# Mutating an antibody Fv against a Neisseriaceae DUF2004 protein

A tryptophan just short of the C-terminus marks the site on this target, a DUF2004 domain-containing protein from Neisseriaceae. Around it lie strands, loops and a helix rich in acidic residues. Every structure and binding effect described here is computed, not measured.

Target sequence: MSVQHSYFQTLSTDGFDGDIDVCWEQELHVGGNSPRVALWAGSDADLTAATLDAFAAFLARLNEADQAARAAIAAYLVGDGEYISLHAEEIEDAAYPQEPAAFAQAMQLTNIGLWASNPNGGDGEAEPIVMDYNIDPERSDQILAVKIDLGGKIIGIDWES

Starting Fv: VH: EVQLVESGGGLVQPGGSLRLSCAASGFNLLFYRMHWVRQAPGQGLEWVAYIKPYLGKTSYADSVKGRFTISADTSKNTAYLQMNSLRAEDTAVYYCARDGDYDEDGKPLTFIQYWGQGTLVTVSS VL: DIQMTQSPSSLSASVGDRVTITCRASQSIRNALAWYQQKPGKAPKLLIYSASSLQSGVPSRFSGSRSGTDFTLTISSLQPEDFATYYCQQHSLLPSPRTFGQGTKVEIK

Backbone model:
């Protein structure tokens, strides 16, 4: 079976056997970064027109979303500076900004996850859009993940490894 | 309950190849860093490689770079170690391992908490 | 790569002794150091993580501490079941090999 969408074209979860996997991916360009964008689904039934339209709308305004995400990261880093201090201490020759707003602007957007299916099952809060930021992808695998709902509202930030 | 079960060890000649499997259960492999750690007979622990499947990030010890490839099949919840150009010094028990759970604040715990039983690889003519 | 220099390579002690094992990291790893116990024929068992945090189910006679890049595992009163080999491992959050120290064999007299 397959699902048709004007932006994503043909999508299918054939062969996923109920597991959530990538059914669409592309490298996009935003703010000097080239994130890998991936659409995750476990069932064709989760690839609804409303969800796919919301994902397409998000991608159409990716520059604004990126700016909003970096502002949210700056606020997060004011409240908890451990991500900054980790990279400053463990990478001796690093020249990263120390001030939260400047640090957030220096972070690289590496990945965007579009989650048509909830990886935490139906019991957890849905986090359908995830933007992954890293200060130095060549030397760090530590991510600040900005969680966004289908309406484009930032709902939280998690430090992920 | 988290479980890791290695398989695929055995006897192989130098220059040969072998693929180890680590079947994972009790968690979604997609979101966790998975490791291979080996121990040659009578020797200490040597970390070999890790993969974080969601990010597609991998890392290898210098002793295996270019010869070993770690991978994951998230649809089977299984990690793999493809070992090529095997040498006598690759003889070891190979452990599959997983990082700890995330803490209460959602921050990552990067120490190895869960270990499989190990599978023996013998490289001998 | 971050190298872990563990000492001593072996030691002998009596039941009830205070035992100290050290690891030195070749660069800062903050608190990202774990200690493992391994008995023959078994997989390693986690004792201490994040330099000083005791894993659930591990006896309180085990403790860990940090001073700069120097890390210490202490067994305050050695018991017969503590006869094992102990390994440190750096588990830095930054991408680097998760290197182990060479191990310390603890023998009970």
């Amino acid at each position: 079976m397959s699902v048709q969408h004007s932006y994503f074209q043909t999508l299918s979860t054939d062969g996923f056997d109920g597991d959530i996997d990538v059914c669409w991916e592309q490298e996009l360009h935003v703010g000097g970064n080239s994130p890998r964008v991936a659409l995750w689904a476990g069932s064709d039934a989760d690839l609804t027109a409303a969800t796919l339209d919301a994902f397409a709308a998000f991608l159409a305004r990716l520059n604004e979303a990126d700016q909003a995400a970096r502002a949210a990261i700056a606020a997060y880093l004011v409240g908890d500076g451990e991500y900054i201090s980790l990279h400053a201490e463990e990478i001796e020759d690093a020249a990263y900004p120390q001030e939260p707003a400047a640090f957030a602007q220096a972070m690289q957007l590496t990945n965007i996850g579009l989650w048509a299916s909830n990886p935490n099952g139906g019991d957890g809060e849905a986090e359908p859009i995830v933007m992954d930021y890293n200060i130095d992808p060549e030397r760090s695998d530590q991510i600040l993940a900005v969680k966004i709902d289908l309406g484009g509202k930032i709902i939280g930030i998690d430090w992920e490894s | 309950e988290v479980q890791l079960v290695e398989s695929g060890g055995g006897l192989v000649q130098p220059g040969g190849s072998l693929r180890l499997s680590c079947a994972a259960s009790g968690f979604n492999l997609l979101f966790y860093r998975m490791h291979w750690v080996r121990q040659a007979p009578g020797q200490g622990l040597e970390w070999v490689a890790y993969i974080k499947p969601y990010l597609g990030k991998t890392s290898y010890a210098d002793s295996v770079k270019g010869r070993f490839t770690i991978s994951a099949d998230t649809s089977k919840n299984t990690a793999y170690l493809q070992m090529n150009s095997l040498r006598a010094e690759d003889t070891a028990v190979y452990y599959c391992a997983r990082d700890g759970d995330y803490d209460e604040d959602g921050k990552p715990l990067t120490f190895i908490q869960y270990w499989g039983q190990g599978t023996l690889v013998t490289v001998s003519s | 790569d971050i190298q872990m220099t563990q000492s001593p390579s072996s030691l002998s002690a009596s039941v009830g002794d205070r035992v100290t094992i050290t690891c030195r990291a070749s660069q800062s790893i903050r608190n990202a150091l774990a200690w493992y116990q391994q008995k023959p024929g078994k997989a390693p068992k986690l004792l201490i993580y994040s330099a000083s945090s005791l894993q659930s189910g591990v006896p309180s006679r085990f403790s860990g501490s940090r001073s700069g890049t120097d890390f210490t595992l202490t067994i305050s009163s050695l018991q017969p079941e503590d006869f094992a080999t102990y390994y440190c491992q750096q588990h830095s959050l930054l991408p680097s090999p998760r290197t182990f120290g060479q191990g310390t064999k603890v023998e009970i007299k």

Binder residues carry H: or L: for the heavy or light chain, and target residues have no prefix. Numbering is sequential along each chain. Each mutant is compared with the baseline, the best design up to that point.

## 1. H:Arg33Gln

The predicted verdict on H:Arg33Gln, in CDR-H1, is that binding holds steady. The arginine forms a salt bridge with Asp141 and a hydrogen bond with the terminal Ser161, and glutamine keeps neither. H:Lys52 picks up both interactions, which may compensate. The baseline is unchanged.

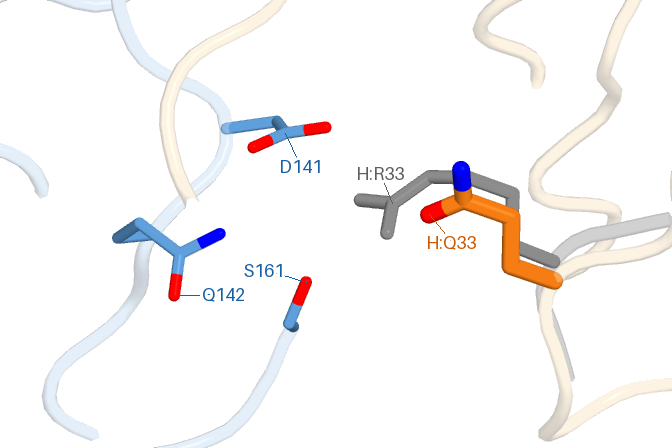
H:Arg33Gln near Asp141, Gln142 and Ser161, with the old side chain gray, the new one orange and target residues blue. Dashes in these pictures mark polar contacts in a single prediction; the description keeps to bonds found in a majority of the models.

## 2. H:Tyr54Arg

Built from the baseline, the CDR-H2 mutant H:Tyr54Arg is the stronger predicted binder. Tyrosine rests against Trp40 and Trp115 and hydrogen-bonds to Asp132. Arginine gives up that packing for salt bridges with Asp132 and Glu160, and L:Arg98 gains one with Asp141. Pairing with these strand carboxylates appears to be worth more than the aromatic contact. This mutant becomes the baseline.

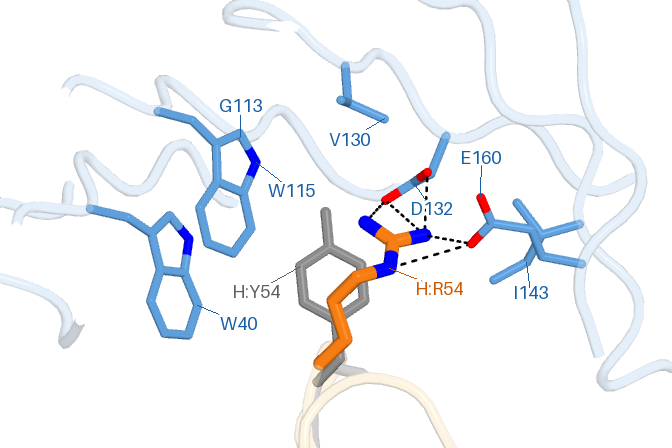
H:Tyr54Arg among Trp40, Trp115, Asp132 and Glu160.

## 3. H:Arg54Tyr and H:Leu109Ile

The mutant combining H:Arg54Tyr with H:Leu109Ile may well bind less tightly than the baseline, by prediction. The restored tyrosine returns to the tryptophans but loses the salt bridges to Asp132 and Glu160. Position 109, in CDR-H3, makes no lasting contact with either side chain. Given mutant 2, the reversion is the likely cause. Neither mutation is kept.

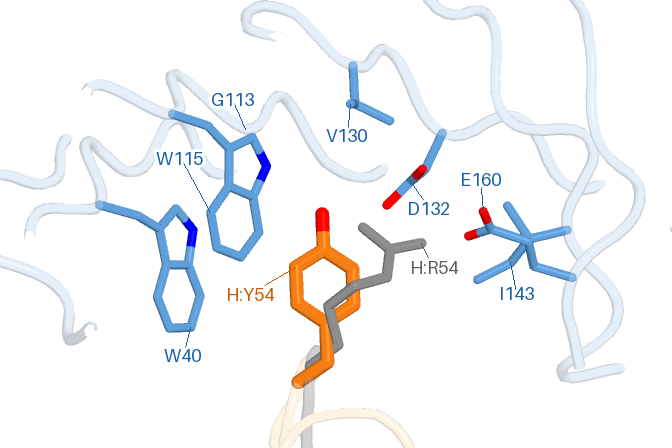
H:Arg54Tyr beside Trp40, Trp115, Asp132 and Glu160.

## 4. L:Ser92Lys and L:Pro95Tyr

There is reason to expect that L:Ser92Lys with L:Pro95Tyr, both in CDR-L3, makes binding neither stronger nor weaker. Serine's hydrogen bond to Glu90 gives way to lysine packing, without a salt bridge. Proline lies along the Arg139–Asp141 loop, whereas tyrosine only grazes Glu90. The old contacts seem replaceable, and the baseline stands.

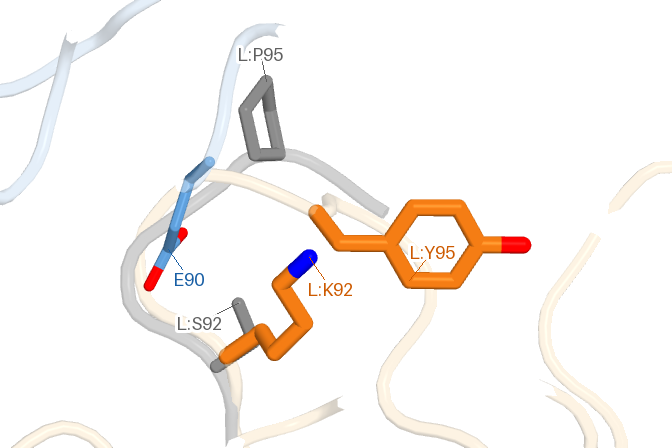
L:Ser92Lys and L:Pro95Tyr near Glu90, with the old binder superimposed on the new pose.

## 5. H:Leu30Ala

The model estimates that H:Leu30Ala, in CDR-H1, greatly diminishes binding. Leucine sits against Trp115 in the baseline, while alanine has no stable contact with the target. Nothing else changes in the contacts, which suggests that covering this indole ring with a sizeable nonpolar side chain matters a great deal. Leucine stays.

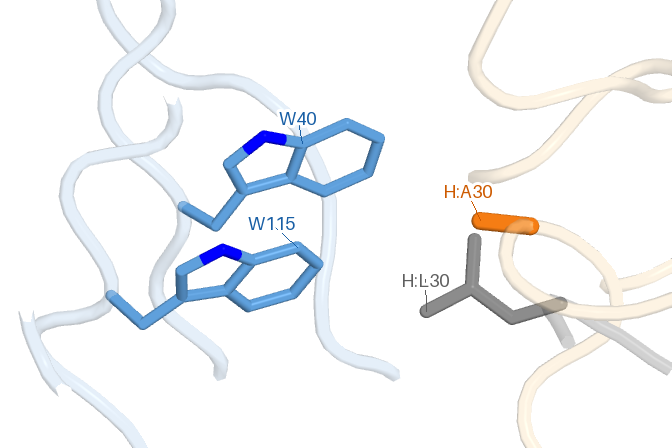
H:Leu30Ala next to Trp40 and Trp115.

## 6. H:Arg54Leu and H:Lys57Arg

For H:Arg54Leu with H:Lys57Arg, both in CDR-H2, the computed verdict is much worse binding. Leucine contacts Trp40 and Trp115 but cannot pair with Asp132 or Glu160. At position 57, lysine has no stable contact and arginine merely brushes Asn134 and Ile143. The lost salt bridges are the likelier cause, although the mutations are not separated. Both are dropped.

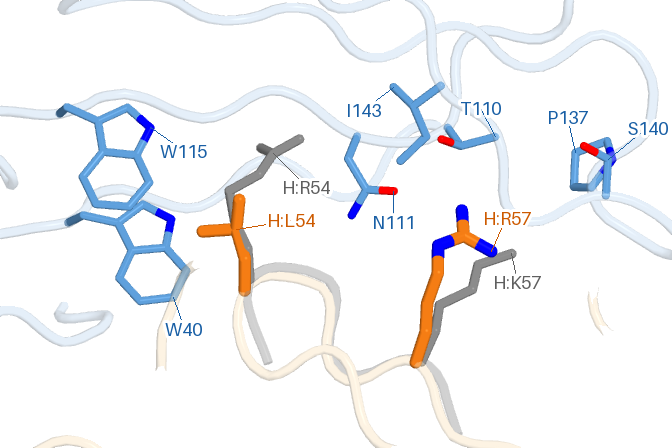
H:Arg54Leu and H:Lys57Arg with Trp40, Asn111, Trp115 and Ile143.

## 7. L:Arg98Lys

The CDR-L3 mutant L:Arg98Lys is predicted to be neither a stronger nor a weaker binder than the baseline. Lysine keeps the charge but loses arginine's salt bridge to Asp141. That bridge appears dispensable, perhaps because H:Arg33 still engages the same aspartate. The baseline is retained.

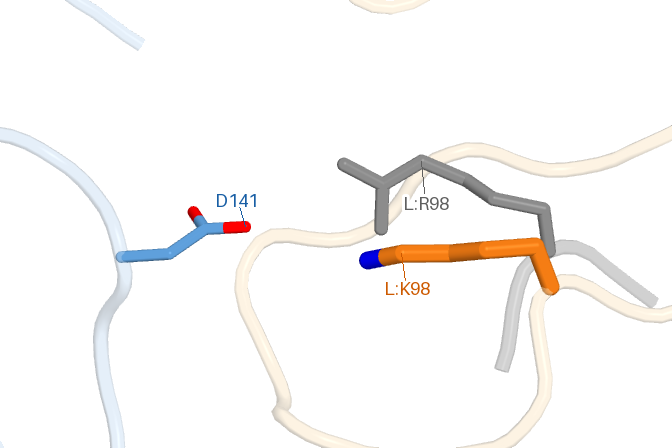
L:Arg98Lys and Asp141.

## 8. H:Arg33Ser and L:Ser92Glu

In the model, the mutant carrying H:Arg33Ser and L:Ser92Glu may well bind as tightly as the baseline. The new heavy-chain serine loses Asp141 and Ser161, and H:Lys52 again takes over the salt bridge. In the light chain, a hydrogen bond to Glu90 is replaced by a close approach of like charges. The contacts do not explain why this is tolerated. Neither mutation is adopted.

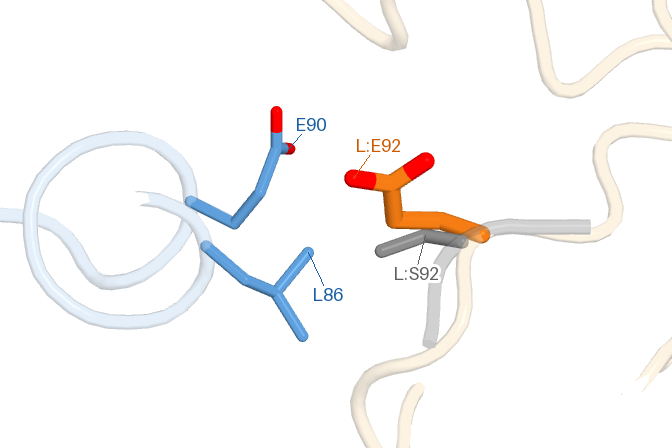
L:Ser92Glu beside Leu86 and Glu90.

## 9. H:Leu55His and H:Pro108Glu

Together, H:Leu55His in CDR-H2 and H:Pro108Glu in CDR-H3 are expected to weaken binding. Histidine keeps leucine's contact with Ile143, loses Asn111, and hydrogen-bonds to Asp132 and Glu160. Glutamate hydrogen-bonds to Ser161 but gives up proline's packing against Trp159, which H:Lys107 also loses. Uncovering Trp159 and adding negative charge to an acidic region may outweigh the new bonds. The pair is discarded.

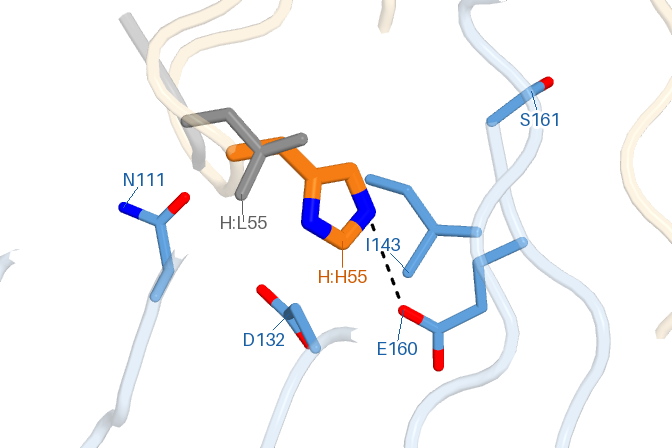
H:Leu55His among Asn111, Asp132, Ile143, Glu160 and Ser161.

## 10. L:Leu93Gly

The model estimates that L:Leu93Gly, in CDR-L3, leaves binding about the same. Leucine contacts Leu86 and Gln142, and its backbone hydrogen-bonds to the latter. Glycine only skims Asp141 and Gln142. Either leucine contributes little, or gains elsewhere, such as H:Phe31 meeting Trp115, offset its removal. The baseline stands.

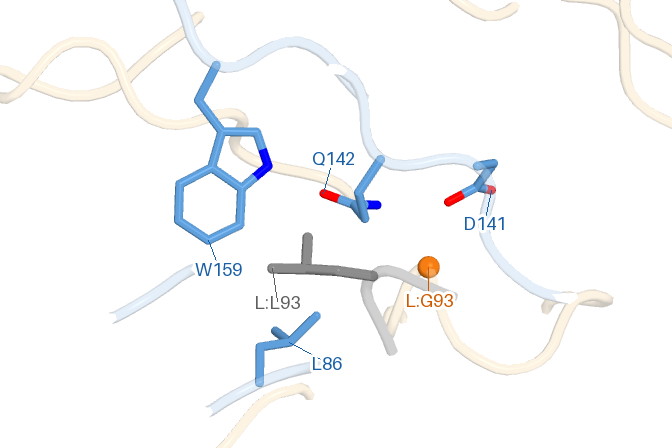
L:Leu93Gly near Leu86, Asp141, Gln142 and Trp159.

## 11. L:Arg30Met and L:Pro95Lys

The predicted verdict on L:Arg30Met with L:Pro95Lys is steady binding. The CDR-L1 arginine lies against Glu89 and Glu90 and forms a salt bridge with Glu89, while methionine hardly reaches either. Lysine leaves proline's place on the Arg139–Asp141 loop and just grazes Glu90. The bridge to the helix may be worth little, as is common for exposed ion pairs. Neither mutation is kept.

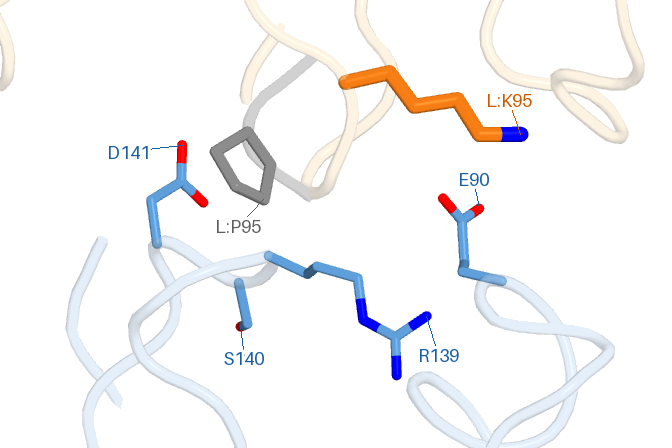
L:Pro95Lys with Glu90, Arg139, Ser140 and Asp141.

## 12. H:Gly56Arg and L:Leu93Ile

Adding H:Gly56Arg and L:Leu93Ile to the baseline gives the stronger predicted binder. Where the CDR-H2 glycine has no stable contact, arginine lies against Val22 and Trp40 and pairs with Glu25, despite the like charge of nearby Arg36.

Isoleucine keeps leucine's contacts with Leu86 and Gln142 and extends them to His87, Glu90 and Ile91. Its backbone now hydrogen-bonds to Glu90 and Asp141 instead of Gln142. Both mutations broaden the interface, so either could account for the gain. This mutant becomes the baseline.

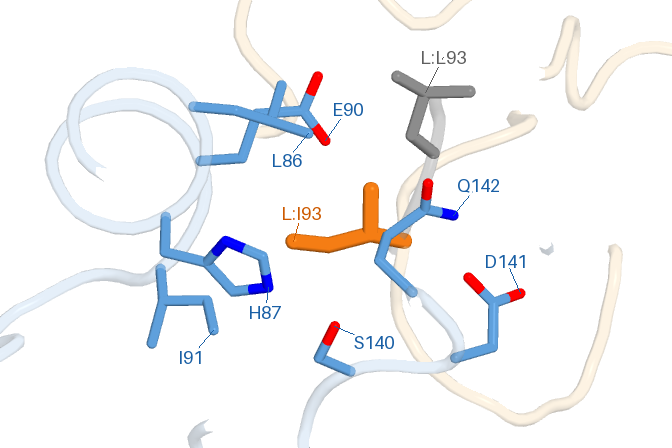
L:Leu93Ile among Leu86, His87, Glu90, Ile91, Asp141 and Gln142.

## 13. H:Tyr102Lys and L:Arg30Gly

By prediction, the mutant with H:Tyr102Lys and L:Arg30Gly may well bind more tightly than the baseline. In CDR-H3, tyrosine's packing against Glu160 is exchanged for a lysine hydrogen bond to the Trp159 backbone. Glycine largely abandons arginine's contacts with Glu89 and Glu90. A cation plausibly suits the acidic C-terminus, but neither mutation is tested alone. Both are carried into the new baseline.

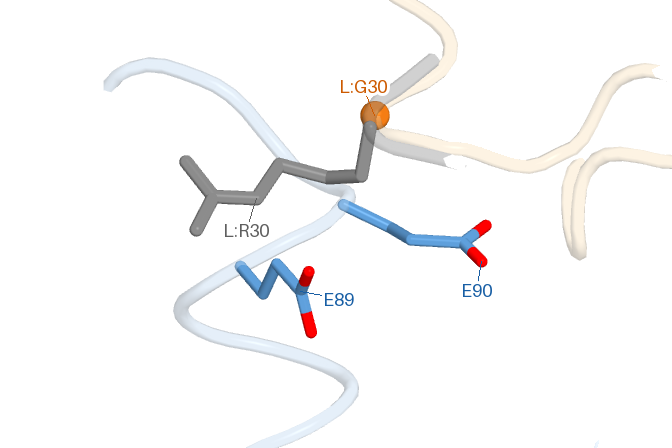
L:Arg30Gly beside Glu89 and Glu90.

## 14. L:Leu94Met

L:Leu94Met, in CDR-L3, is expected to make binding neither stronger nor weaker. Both side chains rest against Arg139, although neighbouring L:Ile93 loses touch with Ser140. Methionine is similar in size and also nonpolar, so it probably fills the same role. Leucine stays.

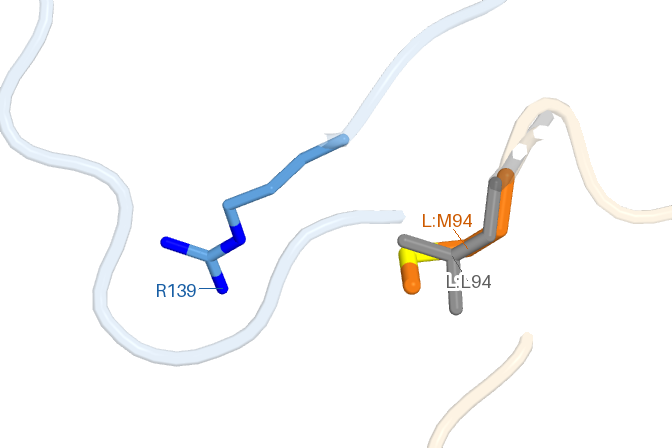
L:Leu94Met against Arg139.

## 15. H:Gly106Tyr

The model estimates no appreciable change in binding from H:Gly106Tyr, in CDR-H3. Glycine and tyrosine alike only graze Trp159, so the ring seems to find no useful surface. H:Arg33 and H:Lys52 lose contacts with Ser161, and H:Lys52 its bond to the Asp141 backbone, without evident cost. The baseline is unchanged.

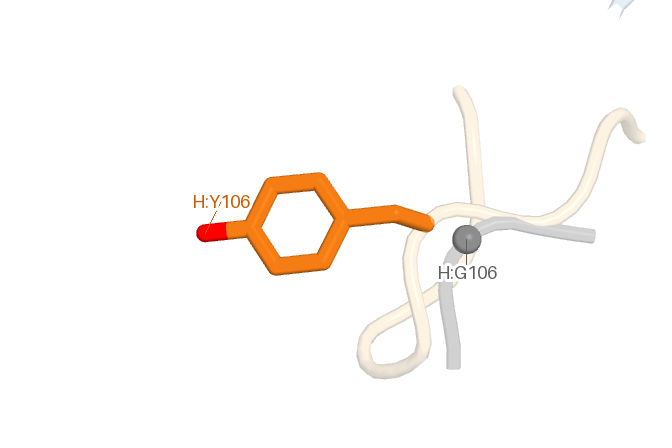
H:Gly106Tyr, with no target residue close enough to be drawn.

## 16. H:Arg33His and H:Arg54Tyr

The computed verdict on H:Arg33His with H:Arg54Tyr is worse binding. Histidine touches Ser161 but loses the bridge to Asp141. Tyrosine contacts both tryptophans and hydrogen-bonds to Asp132 in place of arginine's salt bridges, while H:Arg56 loses Trp40. New bridges from H:Lys102 to Glu160 and L:Arg66 to Glu89 apparently do not compensate. Since position 33 tolerates other substitutions, position 54 is the likelier cause. Neither mutation is kept.

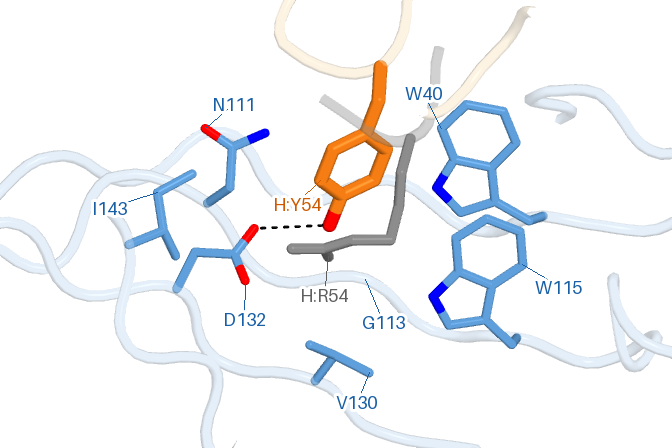
H:Arg54Tyr among Trp40, Trp115, Asp132 and Ile143.

## The best design

Mutant 13 is the best overall, carrying H:Tyr54Arg, H:Gly56Arg, H:Tyr102Lys, L:Arg30Gly and L:Leu93Ile. It is predicted to bind far better than the starting Fv, and its interface is modelled with confidence.

Final Fv: VH: EVQLVESGGGLVQPGGSLRLSCAASGFNLLFYRMHWVRQAPGQGLEWVAYIKPRLRKTSYADSVKGRFTISADTSKNTAYLQMNSLRAEDTAVYYCARDGDKDEDGKPLTFIQYWGQGTLVTVSS VL: DIQMTQSPSSLSASVGDRVTITCRASQSIGNALAWYQQKPGKAPKLLIYSASSLQSGVPSRFSGSRSGTDFTLTISSLQPEDFATYYCQQHSILPSPRTFGQGTKVEIK

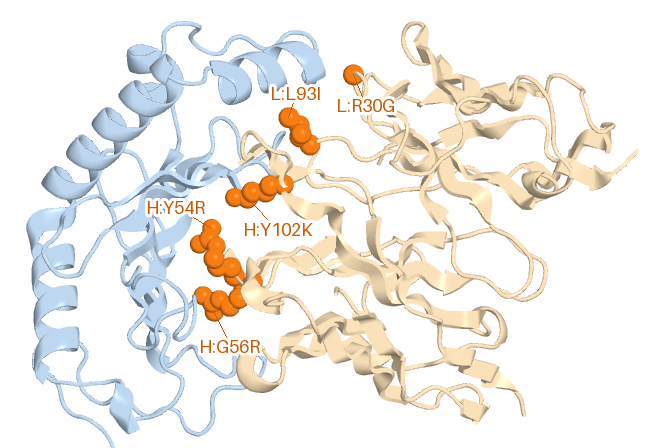
The final complex, with the target pale blue, the binder pale orange and side chains that differ from the start as orange spheres.

## What this target wants from a binder

The predictions most clearly favor a sizeable nonpolar side chain at H:30, where leucine covers Trp115, and arginine at H:54 to pair with Asp132 and Glu160. Single mutations support both.

With evidence only from paired mutations, they also favor arginine at H:56 for Glu25 and Trp40, lysine at H:102 by the Trp159 backbone, and isoleucine at L:93 between the helix and the Ser140–Gln142 loop, along with glycine at L:30. Not every salt bridge counts equally: those from H:Arg33 and L:Arg98 to Asp141 can each be lost at little predicted cost, and L:92, L:94, L:95 and H:106 appear tolerant.

The predictions argue against shrinking H:Leu30 to alanine, placing tyrosine or leucine at H:54, or replacing H:Leu55 and H:Pro108 together with histidine and glutamate. Overall, they favor cations directed at the strand carboxylates while Trp115 and Trp159 stay covered.